Mutations in a helical minibinder against a Dorylaimia PDZ domain-containing protein

A phenylalanine on a short helix, next to an exposed strand edge, marked one end of the site on the target, a PDZ domain-containing protein from Dorylaimia. Across from the strand ran another helix bearing histidine, lysine, glutamine, glutamate and a second phenylalanine.

Target sequence: MSTTETVTVRMSRSDPSTIWGFRLHGGKEFSTPLVISKVTERSLSERAGLKEGDQVVSISGRSAASMFHKEAQEAIFACGDNVELVVQRY

Starting binder, 93 residues: SKEREEALEILSELYDEIYEKAQEFLEKIKAQGPSKKSRKELDKFKEELKKEAEKKVRRRLKNFKKPSLIDIVLYYLEEYIDNFYWIFQQLLR

Co-folded model of the target and the binder:
Amino acid sequence: MSTTETVTVRMSRSDPSTIWGFRLHGGKEFSTPLVISKVTERSLSERAGLKEGDQVVSISGRSAASMFHKEAQEAIFACGDNVELVVQRY
Amino acid sequence: SKEREEALEILSELYDEIYEKAQEFLEKIKAQGPSKKSRKELDKFKEELKKEAEKKVRRRLKNFKKPSLIDIVLYYLEEYIDNFYWIFQQLLR
């Protein structure tokens, strides 16, 4: 029986111009789960342990279960220099 | 900061504009159905949206002390447009 793993990924940056290094796919307007579609090699996201295929469960304490893609990105942008992603990983 | 707030404002505004234009495009291609014409129109839709978004962002944020915020906003907007492009590609197979 396979199980999912819940992973908490915390990232910090010293400069708001530094990219986190992940791309999102999906969200409510696409009728698909909000998932990490790409993690840039040698990025803050890769170093923090984020992986392609991770399904986003929360963004800095906000549930992502019914978020539009645009809401998720706006929430990440609003977090400033400290982001916490809770993801489900298979 | 004030520049971060303004960047969030234009990001939110352009997300809404892109969503509305994508819904209009969706209705158009549902009426036309899959075809070579529809697939060409999809490619043009993507390119025009990206160009328009870049123009608006660079114009609104031209005086930013941190011009890298411009690149970050464009990064997010292009990702959003690409998400619509991929979904519409599947509908037009």

All structures were computed, and every effect on binding was judged from a prediction model's assessment of the interface, not measured.

In the starting model, binder helix 3 lay along the target strand F22 to H25, with its Y75, E79 and N83 side chains hydrogen bonded to the strand backbone. Binder Y80, F84 and I87 gathered around the first phenylalanine, target F30. Binder helix 1 faced target K70, Q73, E74 and F77. Each mutant was compared with the parent sequence, meaning the best design up to that point, and all mutated positions belong to the binder.

(1) Y to F at position 75 with Y to K at position 76 left predicted binding about the same, and the parent sequence was kept. Lacking a hydroxyl, binder F75 lost the hydrogen bond to the backbone of target F22. Binder K76 still lay against target F77 and now hydrogen bonded to Q73. The lost bond may have been dispensable, or offset by the new one.

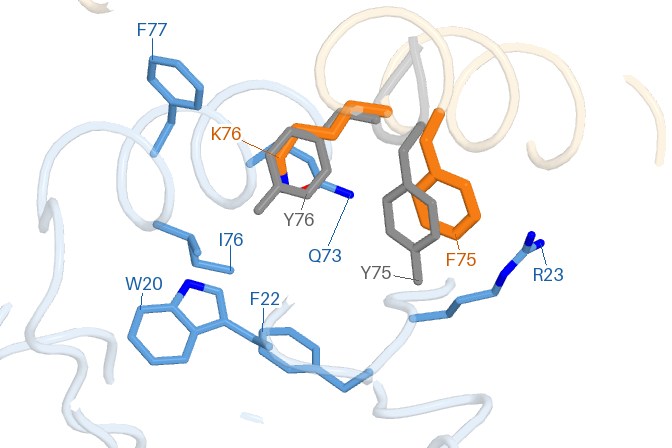
Y to F at position 75 and Y to K at position 76, with old side chains gray, new ones orange, and target residues including F22, Q73 and F77 blue. Dashes in these pictures mark polar contacts in a single prediction; the text follows the consensus of the predictions, so the two can differ.

(2) The mutant with E to R at position 79 and N to S at position 83 ranked worse. In the parent sequence, both positions hydrogen bonded to the backbone of target L24, and binder E79 also bonded to target Q73. The mutant could not be placed reliably, so its contacts were unknown, but disruption of this polar network was a plausible cause.

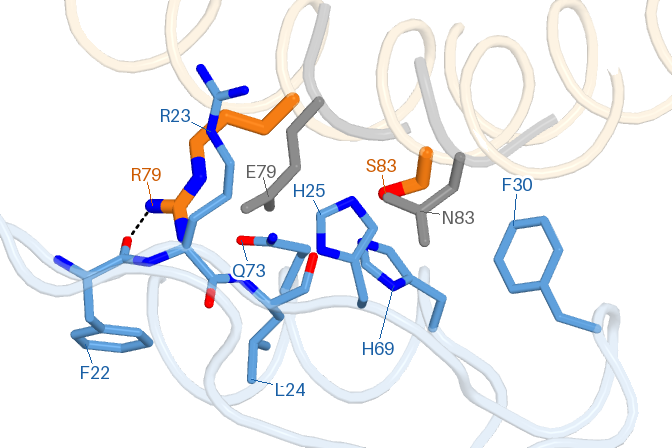
E to R at position 79 and N to S at position 83, near target L24, H25, H69 and Q73.

(3) Y to H at position 19 with E to Q at position 79 was predicted to weaken binding. Binder Y19 had rested on target E29, and no dependable arrangement emerged for the mutant. Glutamine has nearly the shape of glutamate without its charge, which hinted that the carboxylate mattered, although position 19 could also have contributed.

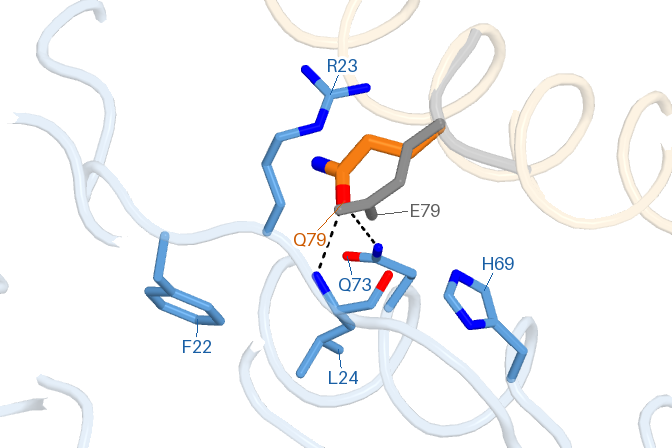
E to Q at position 79, with target R23, L24, H69 and Q73.

(4) Combining R to Y at position 4 with E to K at position 79 gave weaker predicted binding. Binder R4 had touched target P16 and F77, and the placement of both new residues was uncertain. A lysine between target R23 and H69 would probably meet charge repulsion, and it cannot accept hydrogen bonds as glutamate does.

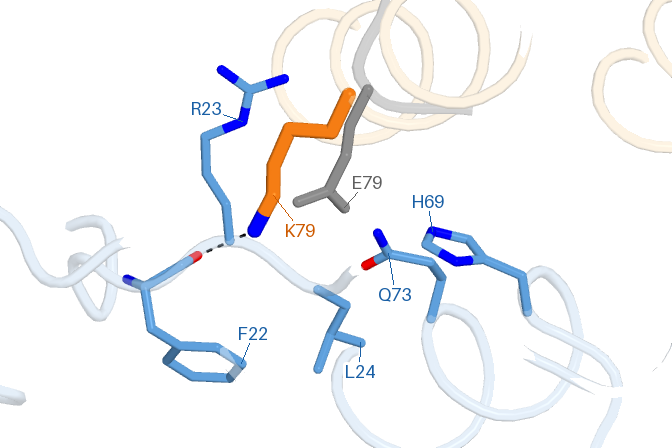
E to K at position 79, beside target R23, L24 and H69.

(5) S to P at position 12 with I to S at position 72 ranked level with the parent sequence and was not adopted. Binder P12 touched target E74 in place of a hydrogen bond. Binder S72 exchanged packing against target S17 and F77 for a hydrogen bond to the S17 backbone, while binder Y75 gained contact with target I19. These gains and losses may have balanced.

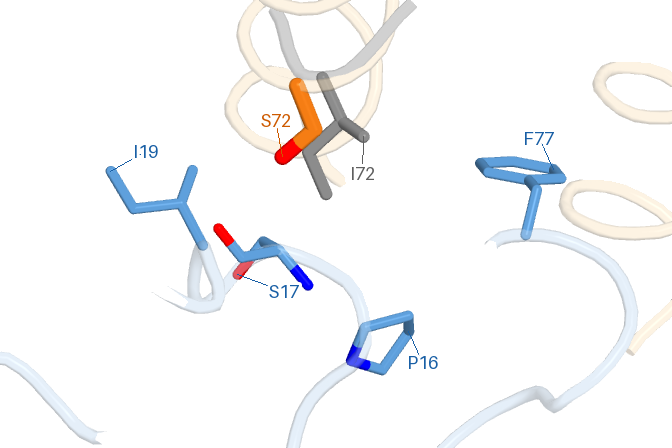
I to S at position 72, with target S17, I19 and F77.

(6) The mutant carrying L to Y at position 8 and E to A at position 79 underperformed in silico. Binder L8 had lain against target E74 and F77. The new complex was too uncertain to interpret, but an alanine side chain could not have reproduced the hydrogen bonds to target L24 and Q73.

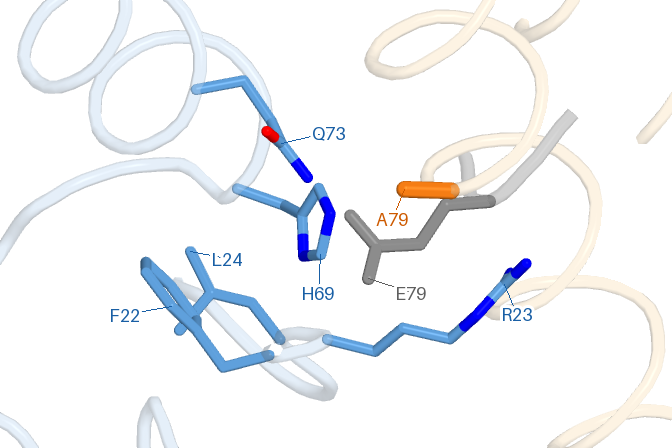
E to A at position 79, among target R23, L24, H69 and Q73.

(7) L to V at position 11 with E to L at position 79 was expected to give a weaker binder. Binder L11 had contacted target F77, and again the mutant had no trustworthy bound geometry. Leucine supplies bulk without hydrogen bonding, so filling the space at position 79 was probably insufficient, though the shorter valine may have shared the cost.

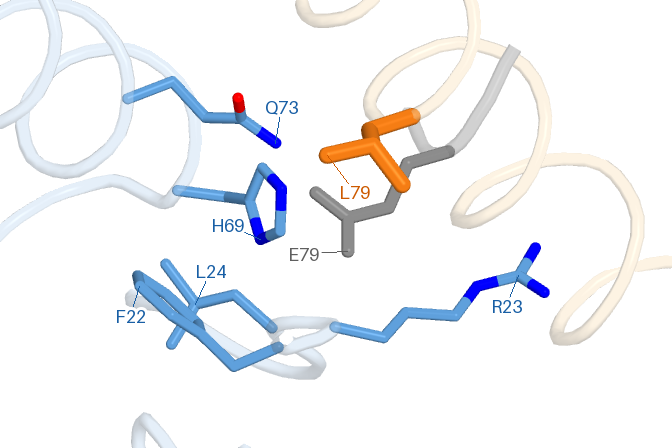
E to L at position 79, near target L24, H69 and Q73.

(8) K to I at position 46 with I to Y at position 87 ranked far better, and this mutant became the parent sequence. Binder Y87 lay against target F30, as isoleucine had, and its aromatic ring may have suited the phenylalanine better. Position 46, in helix 2, had no persistent target contact before or after, but could have influenced the binder's own fold. The contacts alone did not explain so large a gain.

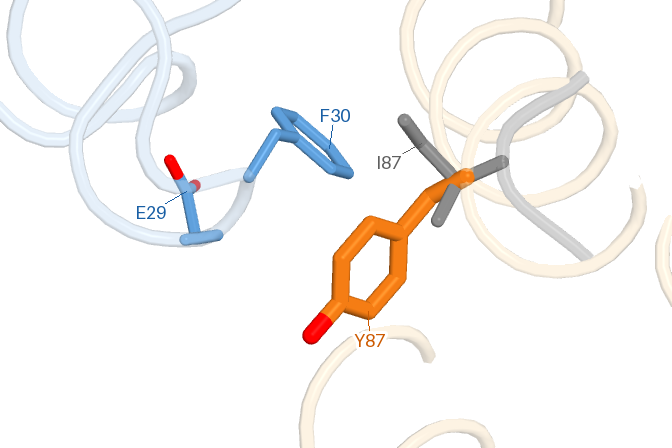
I to Y at position 87, with target E29 and F30.

(9) Predicted binding was far weaker with S to A at position 68 and E to N at position 79. Binder A68 still touched target S17. Binder N79 kept hydrogen bonds to target L24 and Q73, but no longer packed against L24 or H69, and lacked the hydrogen bond to H69 that glutamate made in this parent sequence. The shorter, neutral side chain apparently could not span the site.

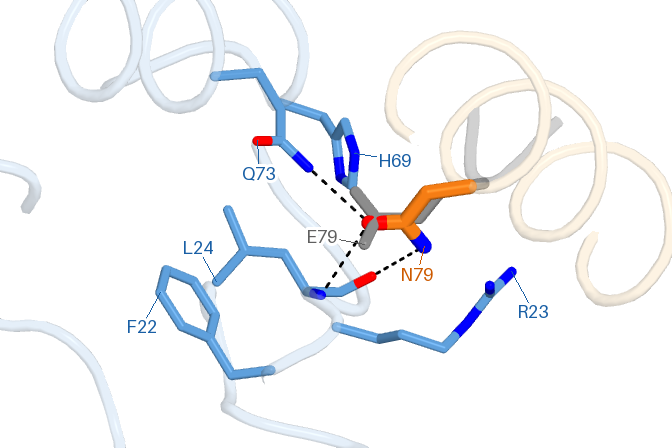
E to N at position 79, beside target R23, L24, H69 and Q73.

(10) Y to Q at position 75 with N to S at position 83 ranked far worse. Binder Q75 gave up target F22 and R23 and only grazed I19. Binder S83 stayed against target F30 but lost the hydrogen bonds to H25 and the backbone of L24 and G26. An asparagine amide can donate and accept at separate atoms, which probably suited this strand edge, although the two mutations were not separated.

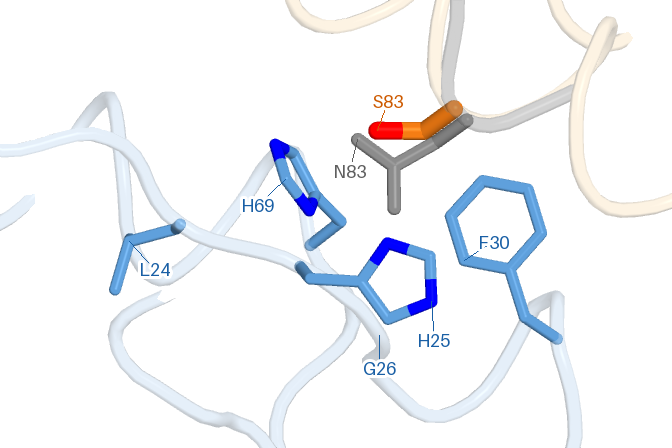
N to S at position 83, with target L24, H25, G26 and F30.

(11) I to V at position 72 with F to L at position 84 was predicted to weaken binding. Binder V72 kept target S17 and added F77, and binder L84 remained on target F30, while binder Y19 lost contact with target E29. The contacts offered little explanation, although leucine may have covered the target ring less well than phenylalanine.

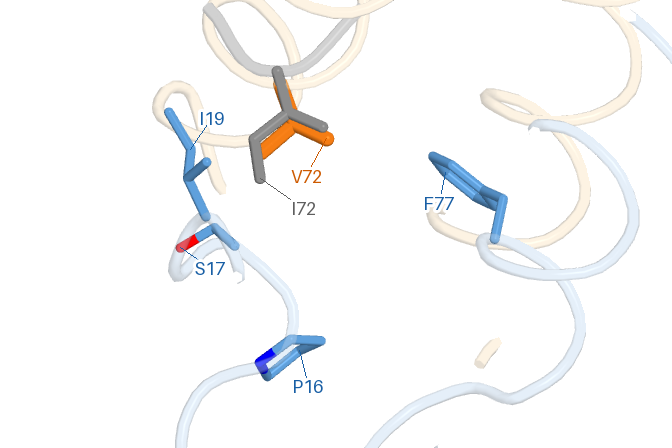
I to V at position 72, near target S17, I19 and F77.

(12) The mutant with Y to H at position 80 and F to K at position 84 underperformed by a wide margin in silico. Binder H80 stayed on target H69 and K70 and hydrogen bonded to H69, but no longer reached E29 or F30. Binder K84 made no lasting target contact. Both mutations thus removed aromatic cover from target F30, a likely source of the decline.

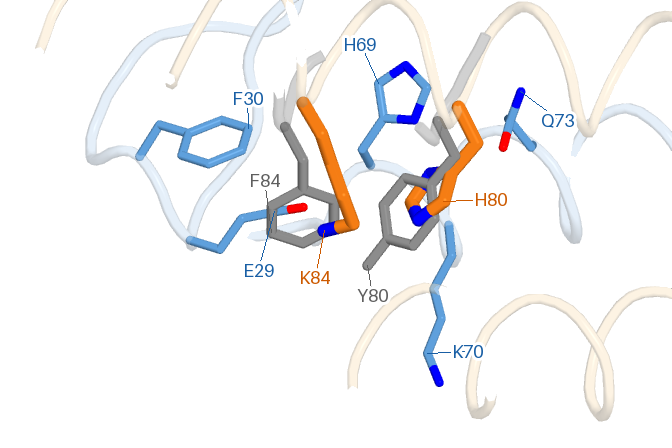
Y to H at position 80 and F to K at position 84, with target E29, F30, H69 and K70.

(13) R to A at position 4 with S to A at position 68 outperformed the parent sequence in silico, and both mutations were carried forward. Binder R4 had formed a salt bridge with target D81 but also sat near the positive target R13. Binder A4 only brushed target P16 and F77, and binder A68 made slight contact with target S17. Relief of repulsion may have helped, as may a salt bridge gained between binder K66 and target D15.

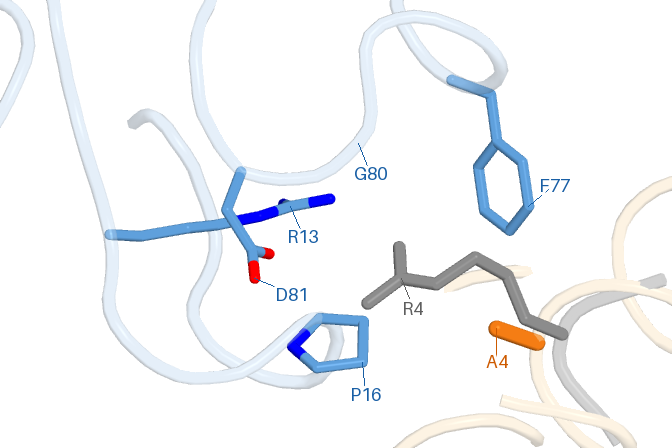
R to A at position 4, among target R13, P16, F77 and D81.

(14) I to V at position 70 with E to D at position 79 ranked worse. Neither residue at position 70 engaged the target consistently. Binder D79 formed a salt bridge with target R23 and kept hydrogen bonds to H69 and Q73, but lost contact with L24, including the backbone hydrogen bond. This suggested that charge without the reach of glutamate was not enough.

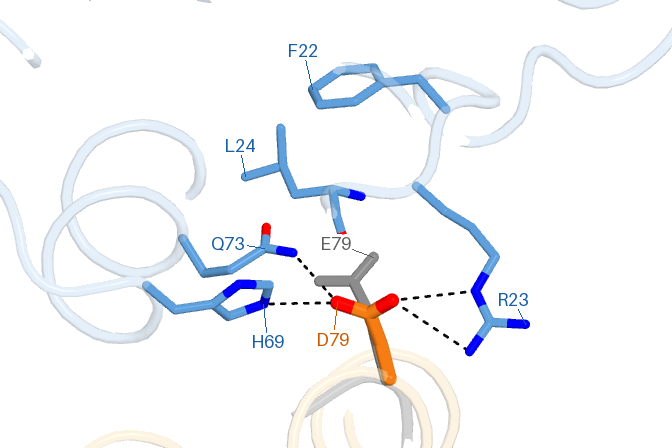
E to D at position 79, with target R23, L24, H69 and Q73.

(15) Y to Q at position 15 with E to D at position 78 was predicted to strengthen binding, giving a new parent sequence. Binder Q15 remained against target K70 and replaced packing on Q73 and E74 with a hydrogen bond to Q73. Binder D78 formed a salt bridge with target R23, where glutamate had made no stable contact. Either new polar interaction, or both, could have accounted for the gain.

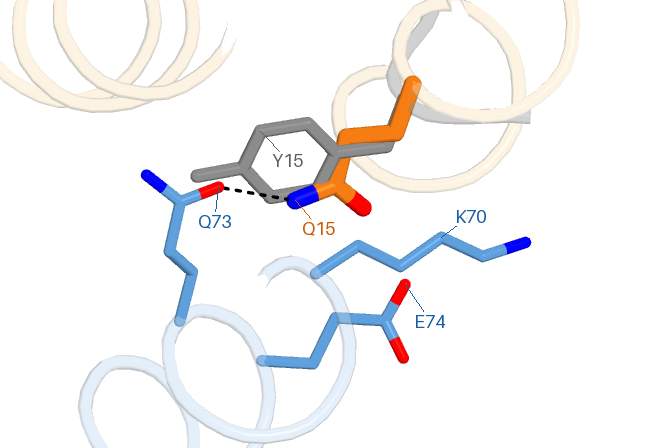
Y to Q at position 15, beside target K70, Q73 and E74.

(16) With I to L at position 72 and F to Q at position 84, the mutant was expected to be a far weaker binder. Binder L72 kept target F77 and added S17. Binder Q84 still touched target F30, but binder Y80 lost its packing against target E29. A polar amide was probably a poor substitute for an aromatic ring here, although the contact changes were small for such a drop.

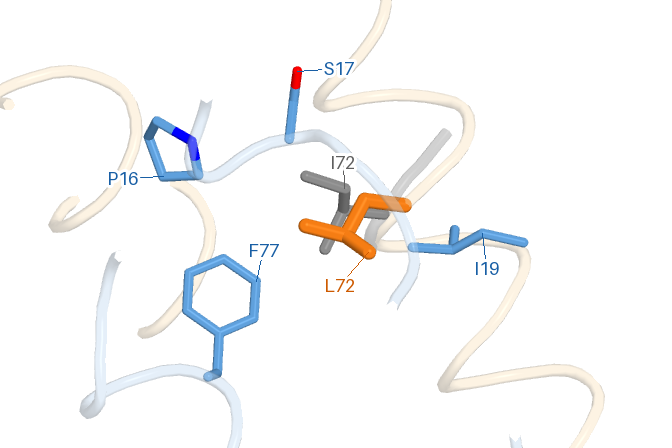
I to L at position 72, with target P16, S17, I19 and F77.

(17) S to A at position 12 with Y to L at position 87 gave weaker predicted binding. Binder A12 lost the hydrogen bond to target E74 and scarcely reached that residue. Binder L87 stayed on target F30. The result fitted a preference for an aromatic ring at position 87, but the missing serine hydroxyl was an equally possible cause.

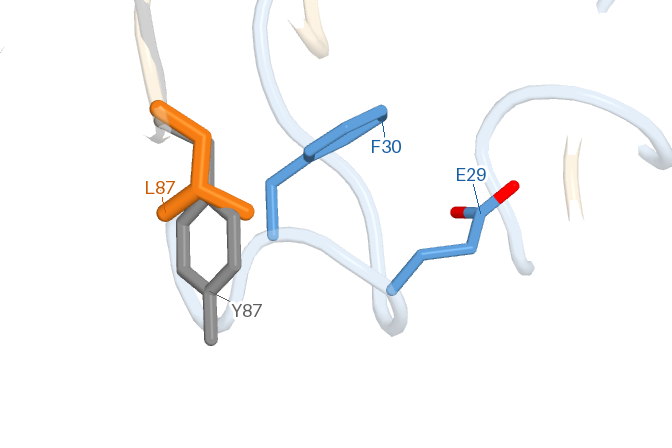
Y to L at position 87, near target E29 and F30.

(18) Y to F at position 75 with E to P at position 79 ranked far worse. Binder F75 traded its hydrogen bond to target F22 for packing against I19 and R23. Binder P79 touched only target R23, losing the bonds to L24, H69 and Q73, and may also have distorted helix 3. Since mutant 1 had tolerated phenylalanine at position 75, proline was the likelier cause.

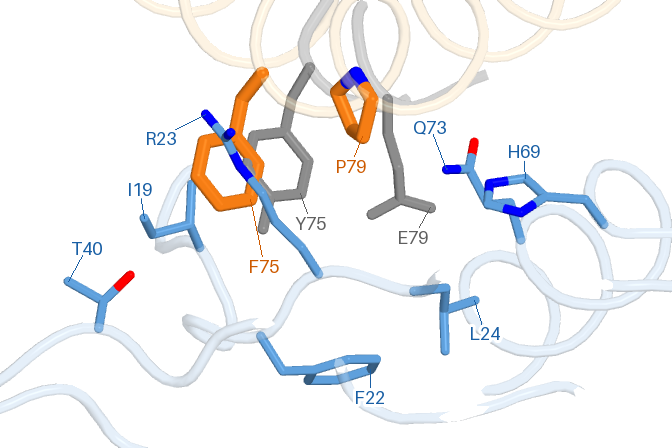
Y to F at position 75 and E to P at position 79, with target I19, F22, R23, L24, H69 and Q73.

(19) Y to L at position 76 with W to S at position 86 made little difference to predicted binding, and the parent sequence was retained. Binder L76 kept its packing and backbone hydrogen bond with target Q73 but lost F77. Binder S86 only skimmed target H25, whereas tryptophan had lain on H25 and T32. Neither large ring appeared essential.

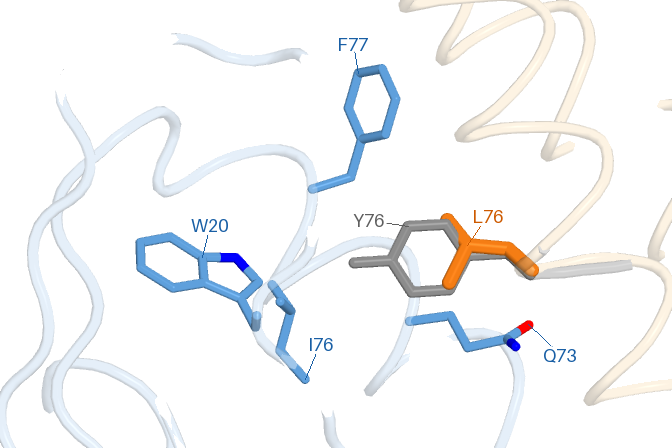
Y to L at position 76, among target W20, Q73, I76 and F77.

The best design overall was mutant 15, which ranked far better than the starting binder. It carried R to A at position 4, Y to Q at position 15, K to I at position 46, S to A at position 68, E to D at position 78 and I to Y at position 87.

Final sequence: SKEAEEALEILSELQDEIYEKAQEFLEKIKAQGPSKKSRKELDKFIEELKKEAEKKVRRRLKNFKKPALIDIVLYYLDEYIDNFYWYFQQLLR

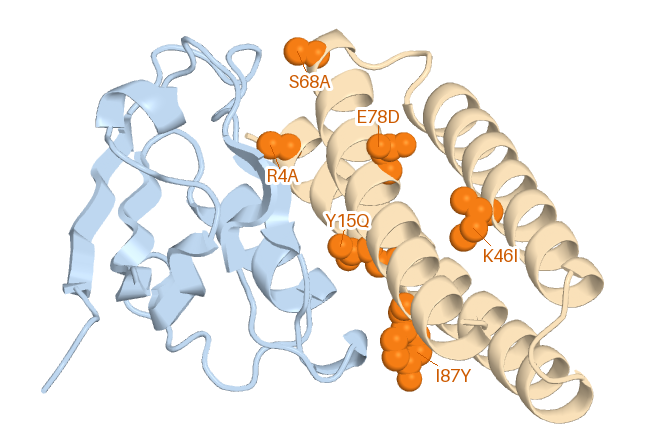
The final complex, with the target pale blue, the binder pale orange, and side chains that differ from the start as orange spheres.

The predictions favored a binder whose helix 3 combined a polar center with an aromatic cluster. At the center, glutamate at position 79 appeared to have the charge and length to link the target L24 backbone with H69 and Q73, while asparagine at position 83 bonded along target L24 to G26. In the cluster, binder Y80, F84 and Y87 surrounded target F30. At the margins, the favored design offered aspartate at position 78 to target R23, glutamine at position 15 to target Q73, and a small neutral residue at position 4 near target R13. Because mutations came in pairs, these assignments remained inferences.

Binder positions 12, 72, 75, 76 and 86 each tolerated a substitution in at least one pairing. The predictions disfavored every mutant that replaced binder E79, even with aspartate or glutamine, that shortened binder N83 to serine, or that put an aliphatic or polar residue in place of tyrosine or phenylalanine around target F30.